An aspartate on a helix of the target, flanked by a leucine and a glutamine, offers a negative charge in the middle of the binding site. The target is a sequence from an SDR family NAD(P)-dependent oxidoreductase of Klebsiella pneumoniae, and the binder is an antibody Fv.

Target: MARVVVITGGGTGIGAACPRLMRAAGDRVFITGRREAPLQAVADETGATALVGDAADGEVWRQRLLPAILDQTGGIDVLICSAGGQSAKADRRE

Starting design: VH: QVQLVESGGGVVQPGRSLRLSCAASGFTFSSSNMHWIRQSPGKGLEWVAIIIYRYDLDYYADSVKGRFTISRDNSKNTLYLQMNSLRAEDTAVYYCAKRPTSYSRRYHPDEVWGQGTTVTVSS VL: DIQMTQSPSTLSTSVGDRVTITCRASQSIKKVLAWYQQKPGKAPKLLIYKGSNLQSGVPSRFSGSGSGTEFTLTISSLQPDDFATYYCQQRLIGLTFGQGTKLEIK

This is the structural model for those sequences.
Amino acid sequence: MARVVVITGGGTGIGAACPRLMRAAGDRVFITGRREAPLQAVADETGATALVGDAADGEVWRQRLLPAILDQTGGIDVLICSAGGQSAKADRRE
Amino acid sequence: QVQLVESGGGVVQPGRSLRLSCAASGFTFSSSNMHWIRQSPGKGLEWVAIIIYRYDLDYYADSVKGRFTISRDNSKNTLYLQMNSLRAEDTAVYYCAKRPTSYSRRYHPDEVWGQGTTVTVSS
Amino acid sequence: DIQMTQSPSTLSTSVGDRVTITCRASQSIKKVLAWYQQKPGKAPKLLIYKGSNLQSGVPSRFSGSGSGTEFTLTISSLQPDDFATYYCQQRLIGLTFGQGTKLEIK
């Protein structure tokens, strides 16, 4: 099965560059961000799935974005936090 | 063959509780996301809750949050919905449903609904 | 969050007719849309997933199209078995159903 990759802030900057590479590798990619237009532009170019929402808002992340991703997949293998410059393999809600 | 059978519905007074069950067969229950969805004449189809097989996570519609609890028993292949503090607007047919959590190029996604169990909340 | 609006609410038709039902999302859902058929006393049955993919066992007279905010379900030549209520559902975020379209015999 392909990896499930989530990139927060994936509509701009460093976060926008990663979806192209990950999709080329065959990953299932979700990108999140506050603004629909830049996020959707990246999604259209790369084939990533755009989820509009501010992942820096913990309630939005836990209660809206995460369940949407998990409903469509079996879990998250890689999490890239563009705003914080971090990445992680497999993320669990604590 | 994937099969889901709901039970536990009935007529109850407002404020009371019911527990619904959904017996599952024909698939690996322990590795499946499971849903409750309800249907009422006034509101139509409304998603109620999901239990994620990975991470032991569950999520609820705002209308039932704090009152309903989704759970499962993998040893019995059974999904549950504990419904507390029932209100008239909870009157509906309740369905359990299975959604695929993986996808292959050869296999089409498999989604199955049970036939439903009716909950009526009235004075 | 994402509202789904179907039209028409009711459609009177005859066997053999071409039927088109529309579903509008309040914001883009790309192609993450499902169509369901429901007959009285029965659970909804999945017809179309991801906007245009036919579920196994569904007759080829059913088809789905659209992306973004506008989607259609088409029945190319209506059969007696097709008189039912049809629902769209977005599955991108928040799992929202349309209000339904009842297909009635004329």

All structures and effects here come from computed models of the interface, not from measurement. H: and L: mark the antibody's heavy and light chains, each numbered sequentially, and unprefixed residues belong to the target. That aspartate is Asp71, initially held by H:His35, H:Ile50 and H:Arg99. Each step is compared with the current lead, beginning with the starting design.

Q: Suppose we can only afford variants predicted to improve binding. Does H:N33Y with L:I93L qualify?

A: It doesn't; predicted binding drops sharply. In the starting design, H:Asn33 hydrogen-bonds to the Leu70 backbone and L:Ile93 rests against Arg64, Leu65 and Ala68. The variant cannot be placed reliably on the target. A tyrosine may be too bulky for the asparagine's spot, but either mutation could be responsible.

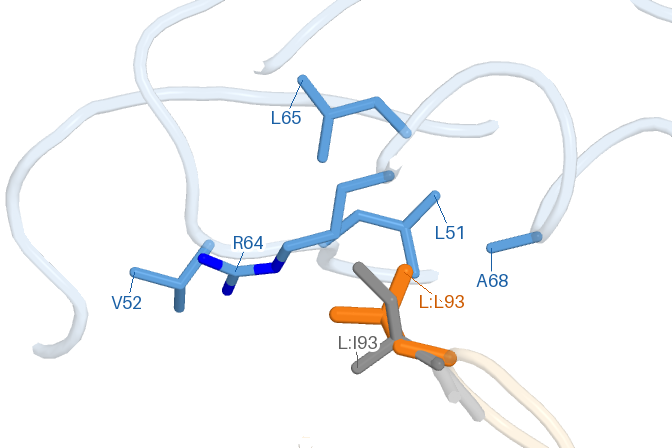
L:I93L near Arg64, Leu65 and Ala68, overlaid on the earlier pose, with the old side chain gray, the new one orange and target residues blue. Here and below, any dashes link polar atoms that lie close in one sampled model; the text goes by what most predictions agree on, which may be fewer bonds.

Q: Is H:S102D with L:S28R favourable or unfavourable for binding?

A: Favourable, by prediction, and both mutations carry forward. In CDR-H3, H:Ser102 has no lasting contact, whereas the aspartate forms a salt bridge with the target's Arg28 and backbone hydrogen bonds with Gln72 and Thr73. In CDR-L1, a serine grazing Glu36 and Gln40 becomes an arginine that lies against Gln40 and pairs with Asp44. Both add complementary charge, so either may help.

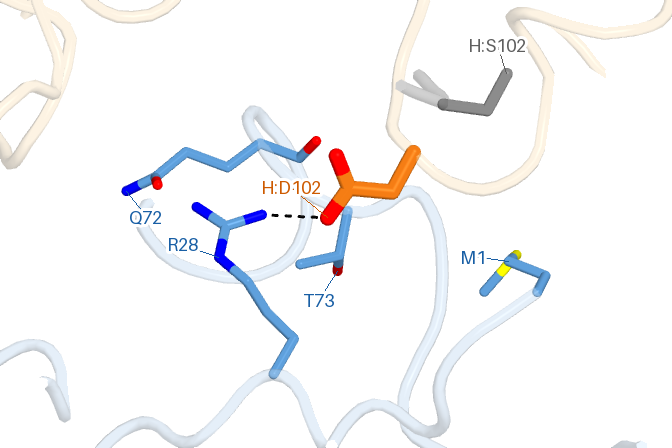
H:S102D beside the target's Arg28, Gln72 and Thr73.

Q: How would you rate H:R54W with L:R91W: helps, hurts or neutral?

A: It hurts predicted binding badly. H:Arg54 only brushes Gly74, Gly75 and Arg93, but in the current lead L:Arg91 pairs with Asp71 and bonds to Gln72 through its backbone. With two tryptophans, no dependable pose emerges. Added bulk and lost charge are both plausible causes.

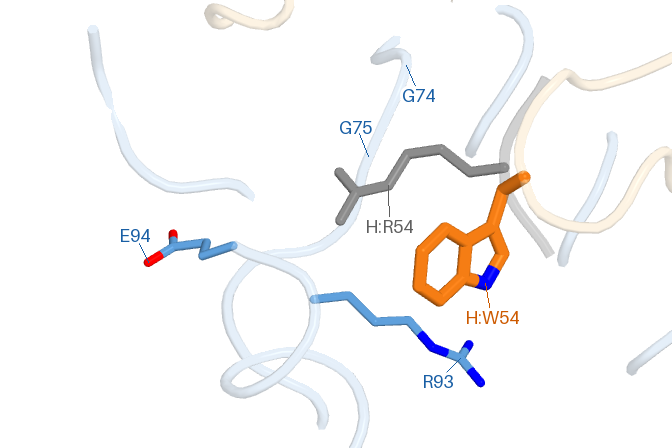
H:R54W near Gly74, Gly75 and Arg93, overlaid on the earlier pose.

Q: Should we prioritize L:K30Q with L:V32F when choosing binders to make?

A: Yes; predicted binding rises, and this becomes the current lead. L:Lys30 touches Thr49 and bonds to the Gly47 backbone, while glutamine bonds to the Ala50 backbone instead. L:Phe32 keeps the valine's contact with Gln72 and also reaches Thr49. An amide and a broad ring seem to suit this uncharged strand. Meanwhile, H:Arg99 takes over from L:Arg91 as Asp71's salt-bridge partner.

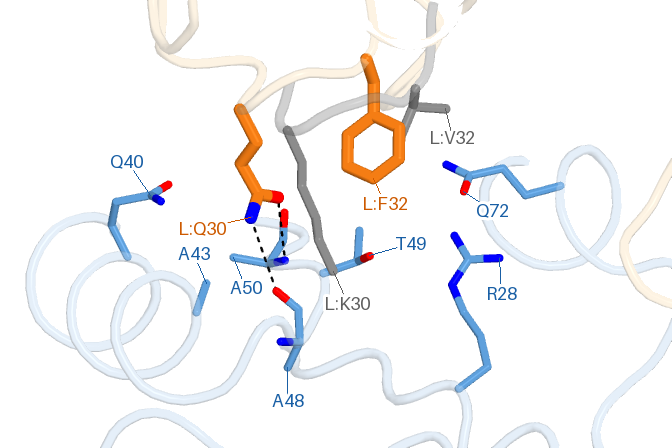
L:K30Q and L:V32F beside Thr49, Ala50 and Gln72.

Q: Is H:Y103L with L:L92F likely to harm binding?

A: Yes, the model predicts severe harm. H:Tyr103 covers Met1, Val4, Gly74 and Gly75 and hydrogen-bonds to Asp77. Leucine stays near Thr73 and Gly74 but has no polar tip for Asp77. L:Phe92 touches Leu51 just as the leucine does, so the visible losses point toward H:103, though neither mutation is tested alone.

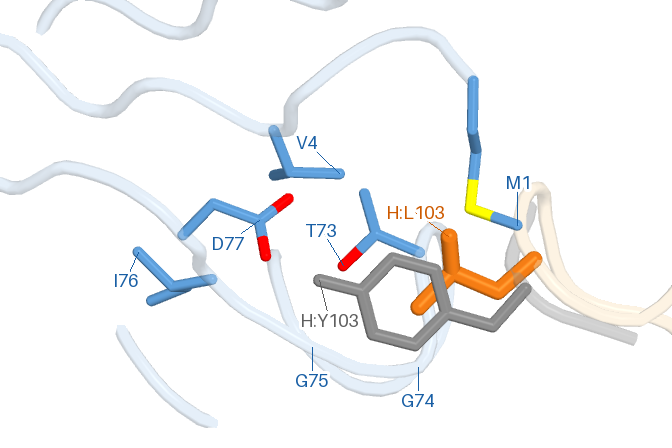
H:Y103L among Val4, Thr73, Gly74 and Asp77.

Q: On our tight budget, does H:I50Y with H:D102H earn a place?

A: It doesn't; computed binding goes down. H:Tyr50 retains the isoleucine's contact with Asp71 and adds a bond to the Pro67 backbone. H:His102 reaches Ala2 and Val4 but gives up the salt bridge with Arg28, and H:Tyr103 loses its backbone bond to Thr73. The new contacts apparently cannot make up for these losses.

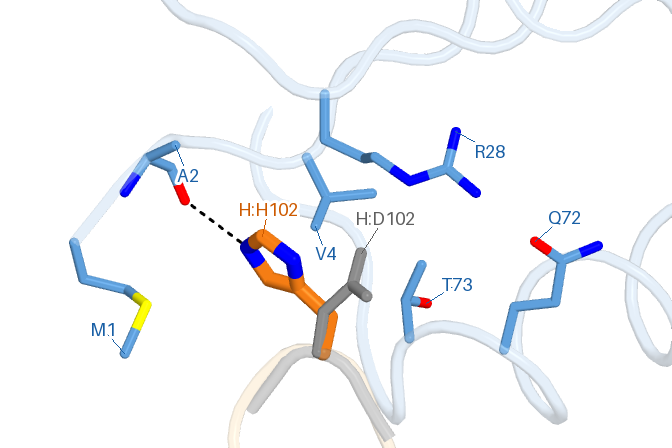
H:D102H near Ala2, Val4, Arg28 and Thr73.

Q: Would you call H:Y53H, L:L92I and L:L95G together favourable or unfavourable?

A: Neither; the prediction looks neutral, so the current lead stays. H:His53 has less contact with Gly74 than the tyrosine, L:Ile92 adds Thr49 to the Leu51 contact, and L:Gly95 gives up a faint touch on Asp71. H:Arg99 also loses its salt bridge. Gains and losses may simply cancel.

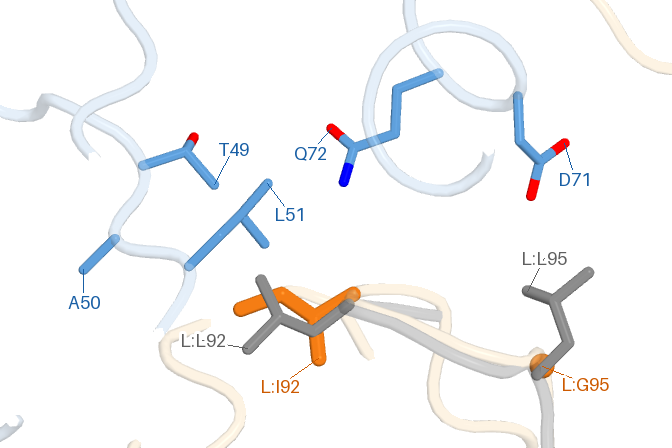
L:L92I and L:L95G near Thr49, Leu51 and Asp71.

Q: Does L:G94L with L:L95N help, hurt or do nothing?

A: It helps in the model, and we keep both. L:Gly94 in CDR-L3 makes no regular contact, while leucine settles against Pro67 and Asp71 on the helix. L:95 only skims Asp71 as either residue. Filling space beside the nonpolar proline ring is the likelier explanation, although the mutations come as a pair.

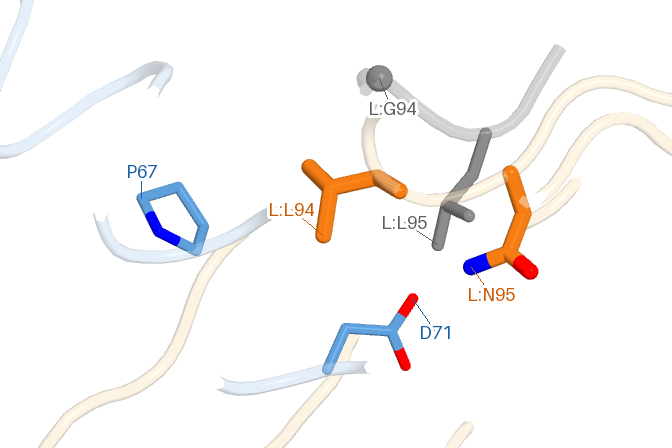
L:G94L and L:L95N beside Pro67 and Asp71.

Q: Do H:T101F, L:R28S and L:G51A together deserve priority?

A: Not particularly; predicted binding is about unchanged, and we pass. H:Phe101 still covers Thr73 and Gly74 but lacks the threonine's Gln72 contact and its bond to the Thr73 backbone. L:Ser28 loosens the contact with Gln40, and L:51 stays clear of the target throughout. The lost contacts seem dispensable here.

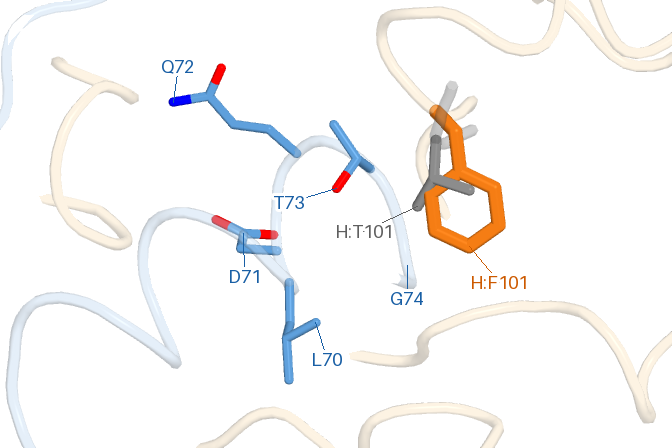
H:T101F beside Gln72, Thr73 and Gly74.

Q: Should we expect harm from L:R91Y with L:I93N?

A: Yes, the pair is predicted to be harmful. L:Tyr91 preserves the backbone bond to Gln72, but polar L:Asn93 hardly reaches Arg64 and Ala68, where the isoleucine sits snugly. H:Arg99 also loses Asp71, and H:Thr101 loosens. Lost nonpolar packing may contribute, as may removing a positive charge near Asp71.

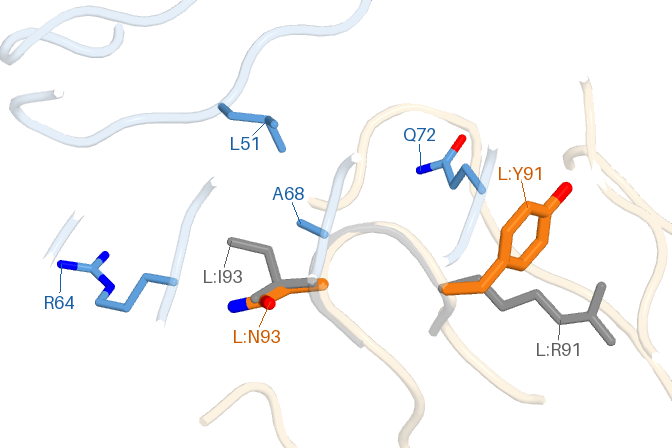
L:I93N and L:R91Y near Arg64, Ala68 and Gln72.

Q: If only improvements get funded, do H:Y55I, H:L57V and H:D102Q together qualify?

A: They don't; modelled binding falls steeply. In CDR-H2, H:Tyr55 lies on Leu70 and Gly75, whereas isoleucine just grazes Leu70 and Arg93, and H:Val57 loses the leucine's slight contact with the helix. H:Gln102 trades the Arg28 salt bridge and two backbone bonds for a bond to the Ala2 backbone. Weakening two loops at once may explain the size of the drop.

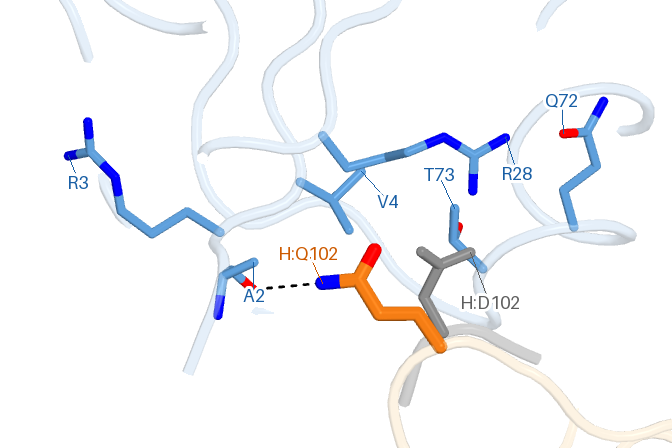
H:D102Q near Ala2, Arg28, Gln72 and Thr73.

Q: Favourable or unfavourable: H:R99N with H:D102S?

A: Unfavourable, the model says. H:Asn99 replaces the salt bridge to Asp71 with hydrogen bonds to its side chain and backbone. H:Ser102 has no stable partner, and neighbouring H:Thr101 loses Thr73 and Gly74. With two charge pairs gone, CDR-H3 appears less firmly seated.

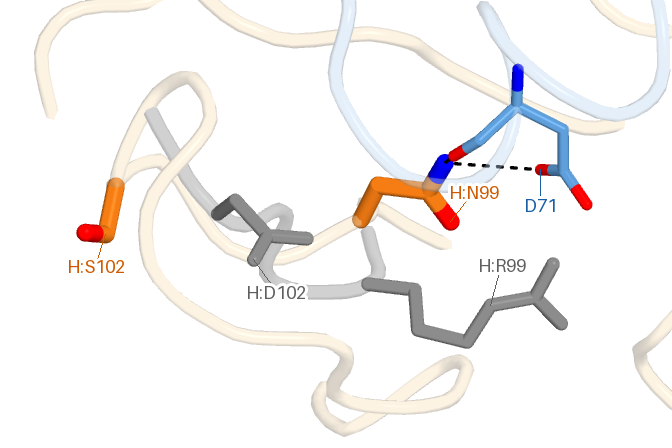
H:D102S and H:R99N with Asp71, the old binder overlaid on the new pose.

Q: What is your rating for H:T101H with H:D102R?

A: It hurts predicted binding. H:His101 keeps most of the threonine's contacts. H:Arg102 finds the Gly26 backbone, but it sets a positive charge against Arg28 where the aspartate forms a salt bridge. That reversal is the more obvious suspect.

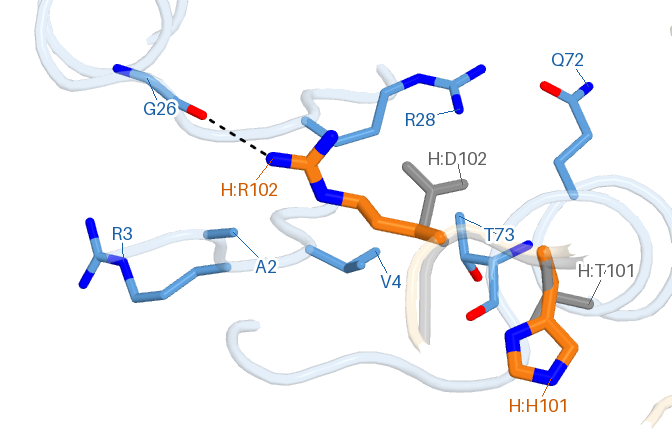
H:D102R and H:T101H near Gly26, Arg28 and Thr73.

Q: Should H:D102Y with L:R28S go to the front of the queue?

A: No, move it back; expected binding falls. Of the aspartate's contacts, H:Tyr102 retains only the backbone bond to Gln72, and both neighbours lose bonds to Thr73. L:Ser28 again slackens the Gln40 contact. Because L:R28S also appears in an earlier neutral step, H:D102Y is the likelier cause.

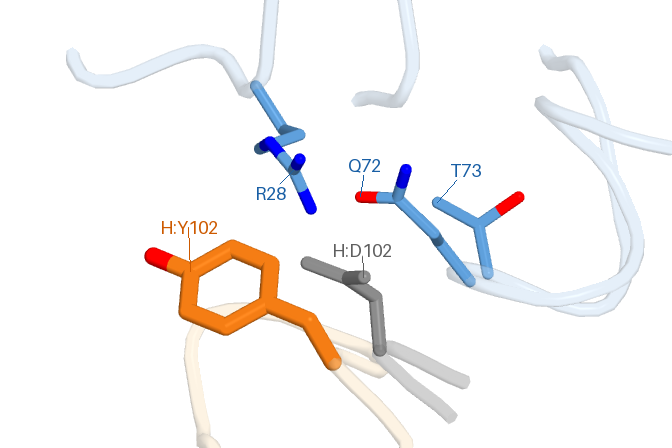
H:D102Y beside the target's Arg28, Gln72 and Thr73.

Q: Is H:D102Y with H:Y103F likely to be harmful?

A: Yes, likely harmful according to the model. H:Tyr102 again has no salt bridge to Arg28. H:Phe103, lacking the tyrosine's hydroxyl, loses Asp77 and moves from Val4 and the glycine pair toward Arg28 and Thr73. The loop seems to depend on its polar anchors.

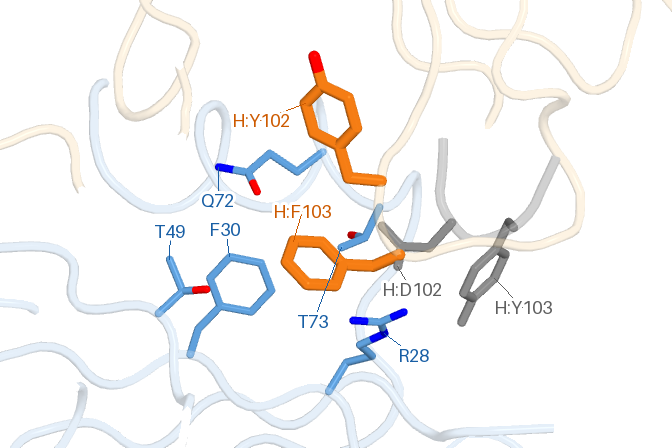
H:Y103F and H:D102Y near Arg28, Gln72 and Thr73, the old binder overlaid on the new pose.

Q: Would H:T101F, H:Y103R and H:R105D together justify spending our budget?

A: They would; predicted binding goes up, and all three are kept. H:Arg103 still contacts Val4 and Thr73 and turns the tyrosine's hydrogen bond with Asp77 into a salt bridge. H:Asp105 pairs with Arg23, where the arginine has no steady partner. H:Phe101 covers Thr73 and Gly74, giving up the threonine's hydrogen bond as in its earlier neutral step, so the new charge pairs probably explain the gain.

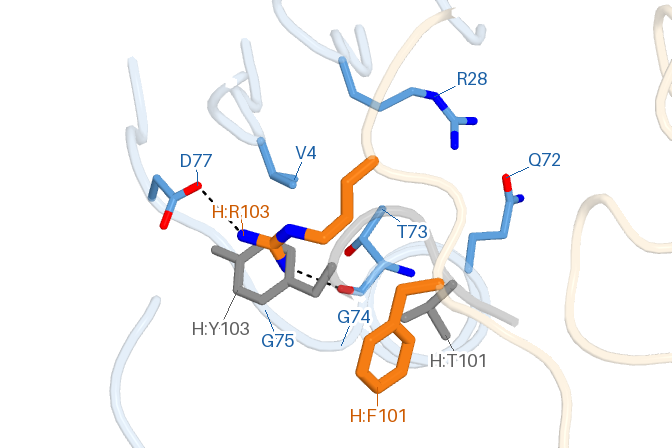
H:Y103R and H:T101F near Val4, Thr73 and Asp77, the old binder overlaid on the new pose.

That step gives the best design overall, with a confidently modelled interface and predicted binding far better than at the start. It carries H:T101F, H:S102D, H:Y103R, H:R105D, L:S28R, L:K30Q, L:V32F, L:G94L and L:L95N.

Final design: VH: QVQLVESGGGVVQPGRSLRLSCAASGFTFSSSNMHWIRQSPGKGLEWVAIIIYRYDLDYYADSVKGRFTISRDNSKNTLYLQMNSLRAEDTAVYYCAKRPFDRSDRYHPDEVWGQGTTVTVSS VL: DIQMTQSPSTLSTSVGDRVTITCRASQRIQKFLAWYQQKPGKAPKLLIYKGSNLQSGVPSRFSGSGSGTEFTLTISSLQPDDFATYYCQQRLILNTFGQGTKLEIK

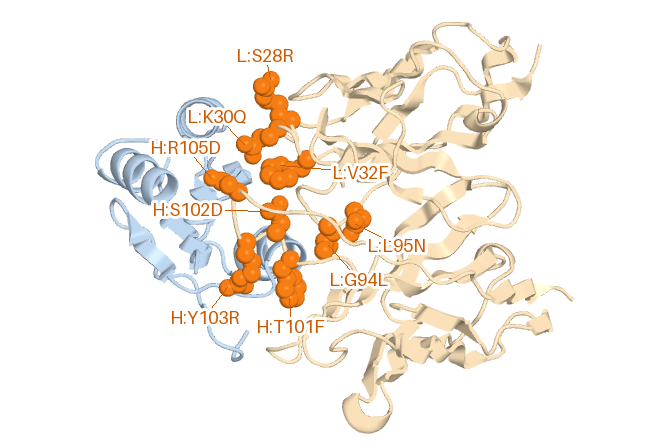
The final complex, with the target pale blue, the binder pale orange and side chains that differ from the start as orange spheres.

So what does this target want? The predictions favour a CDR-H3 that matches its charges: aspartate at H:102 for Arg28, arginine at H:103 for Asp77, aspartate at H:105 for Arg23 and arginine at H:99 for Asp71. Evidence is strongest at H:102, where every step that replaces the aspartate does worse, though always alongside another mutation.

Along the helix, they favour nonpolar side chains at L:93 and L:94 against Arg64, Pro67 and Ala68, with H:Asn33 and H:Tyr55 holding Leu70. Beside Thr49 and Ala50, they favour an amide at L:30 and an aromatic ring at L:32, while aliphatic L:92 covers Leu51.

They disfavour a side chain at H:103 that cannot bond to Asp77, and the combinations that put large rings at H:33, H:50, H:54 or L:91. Since mutations always arrive in groups, each preference for a single position remains an inference.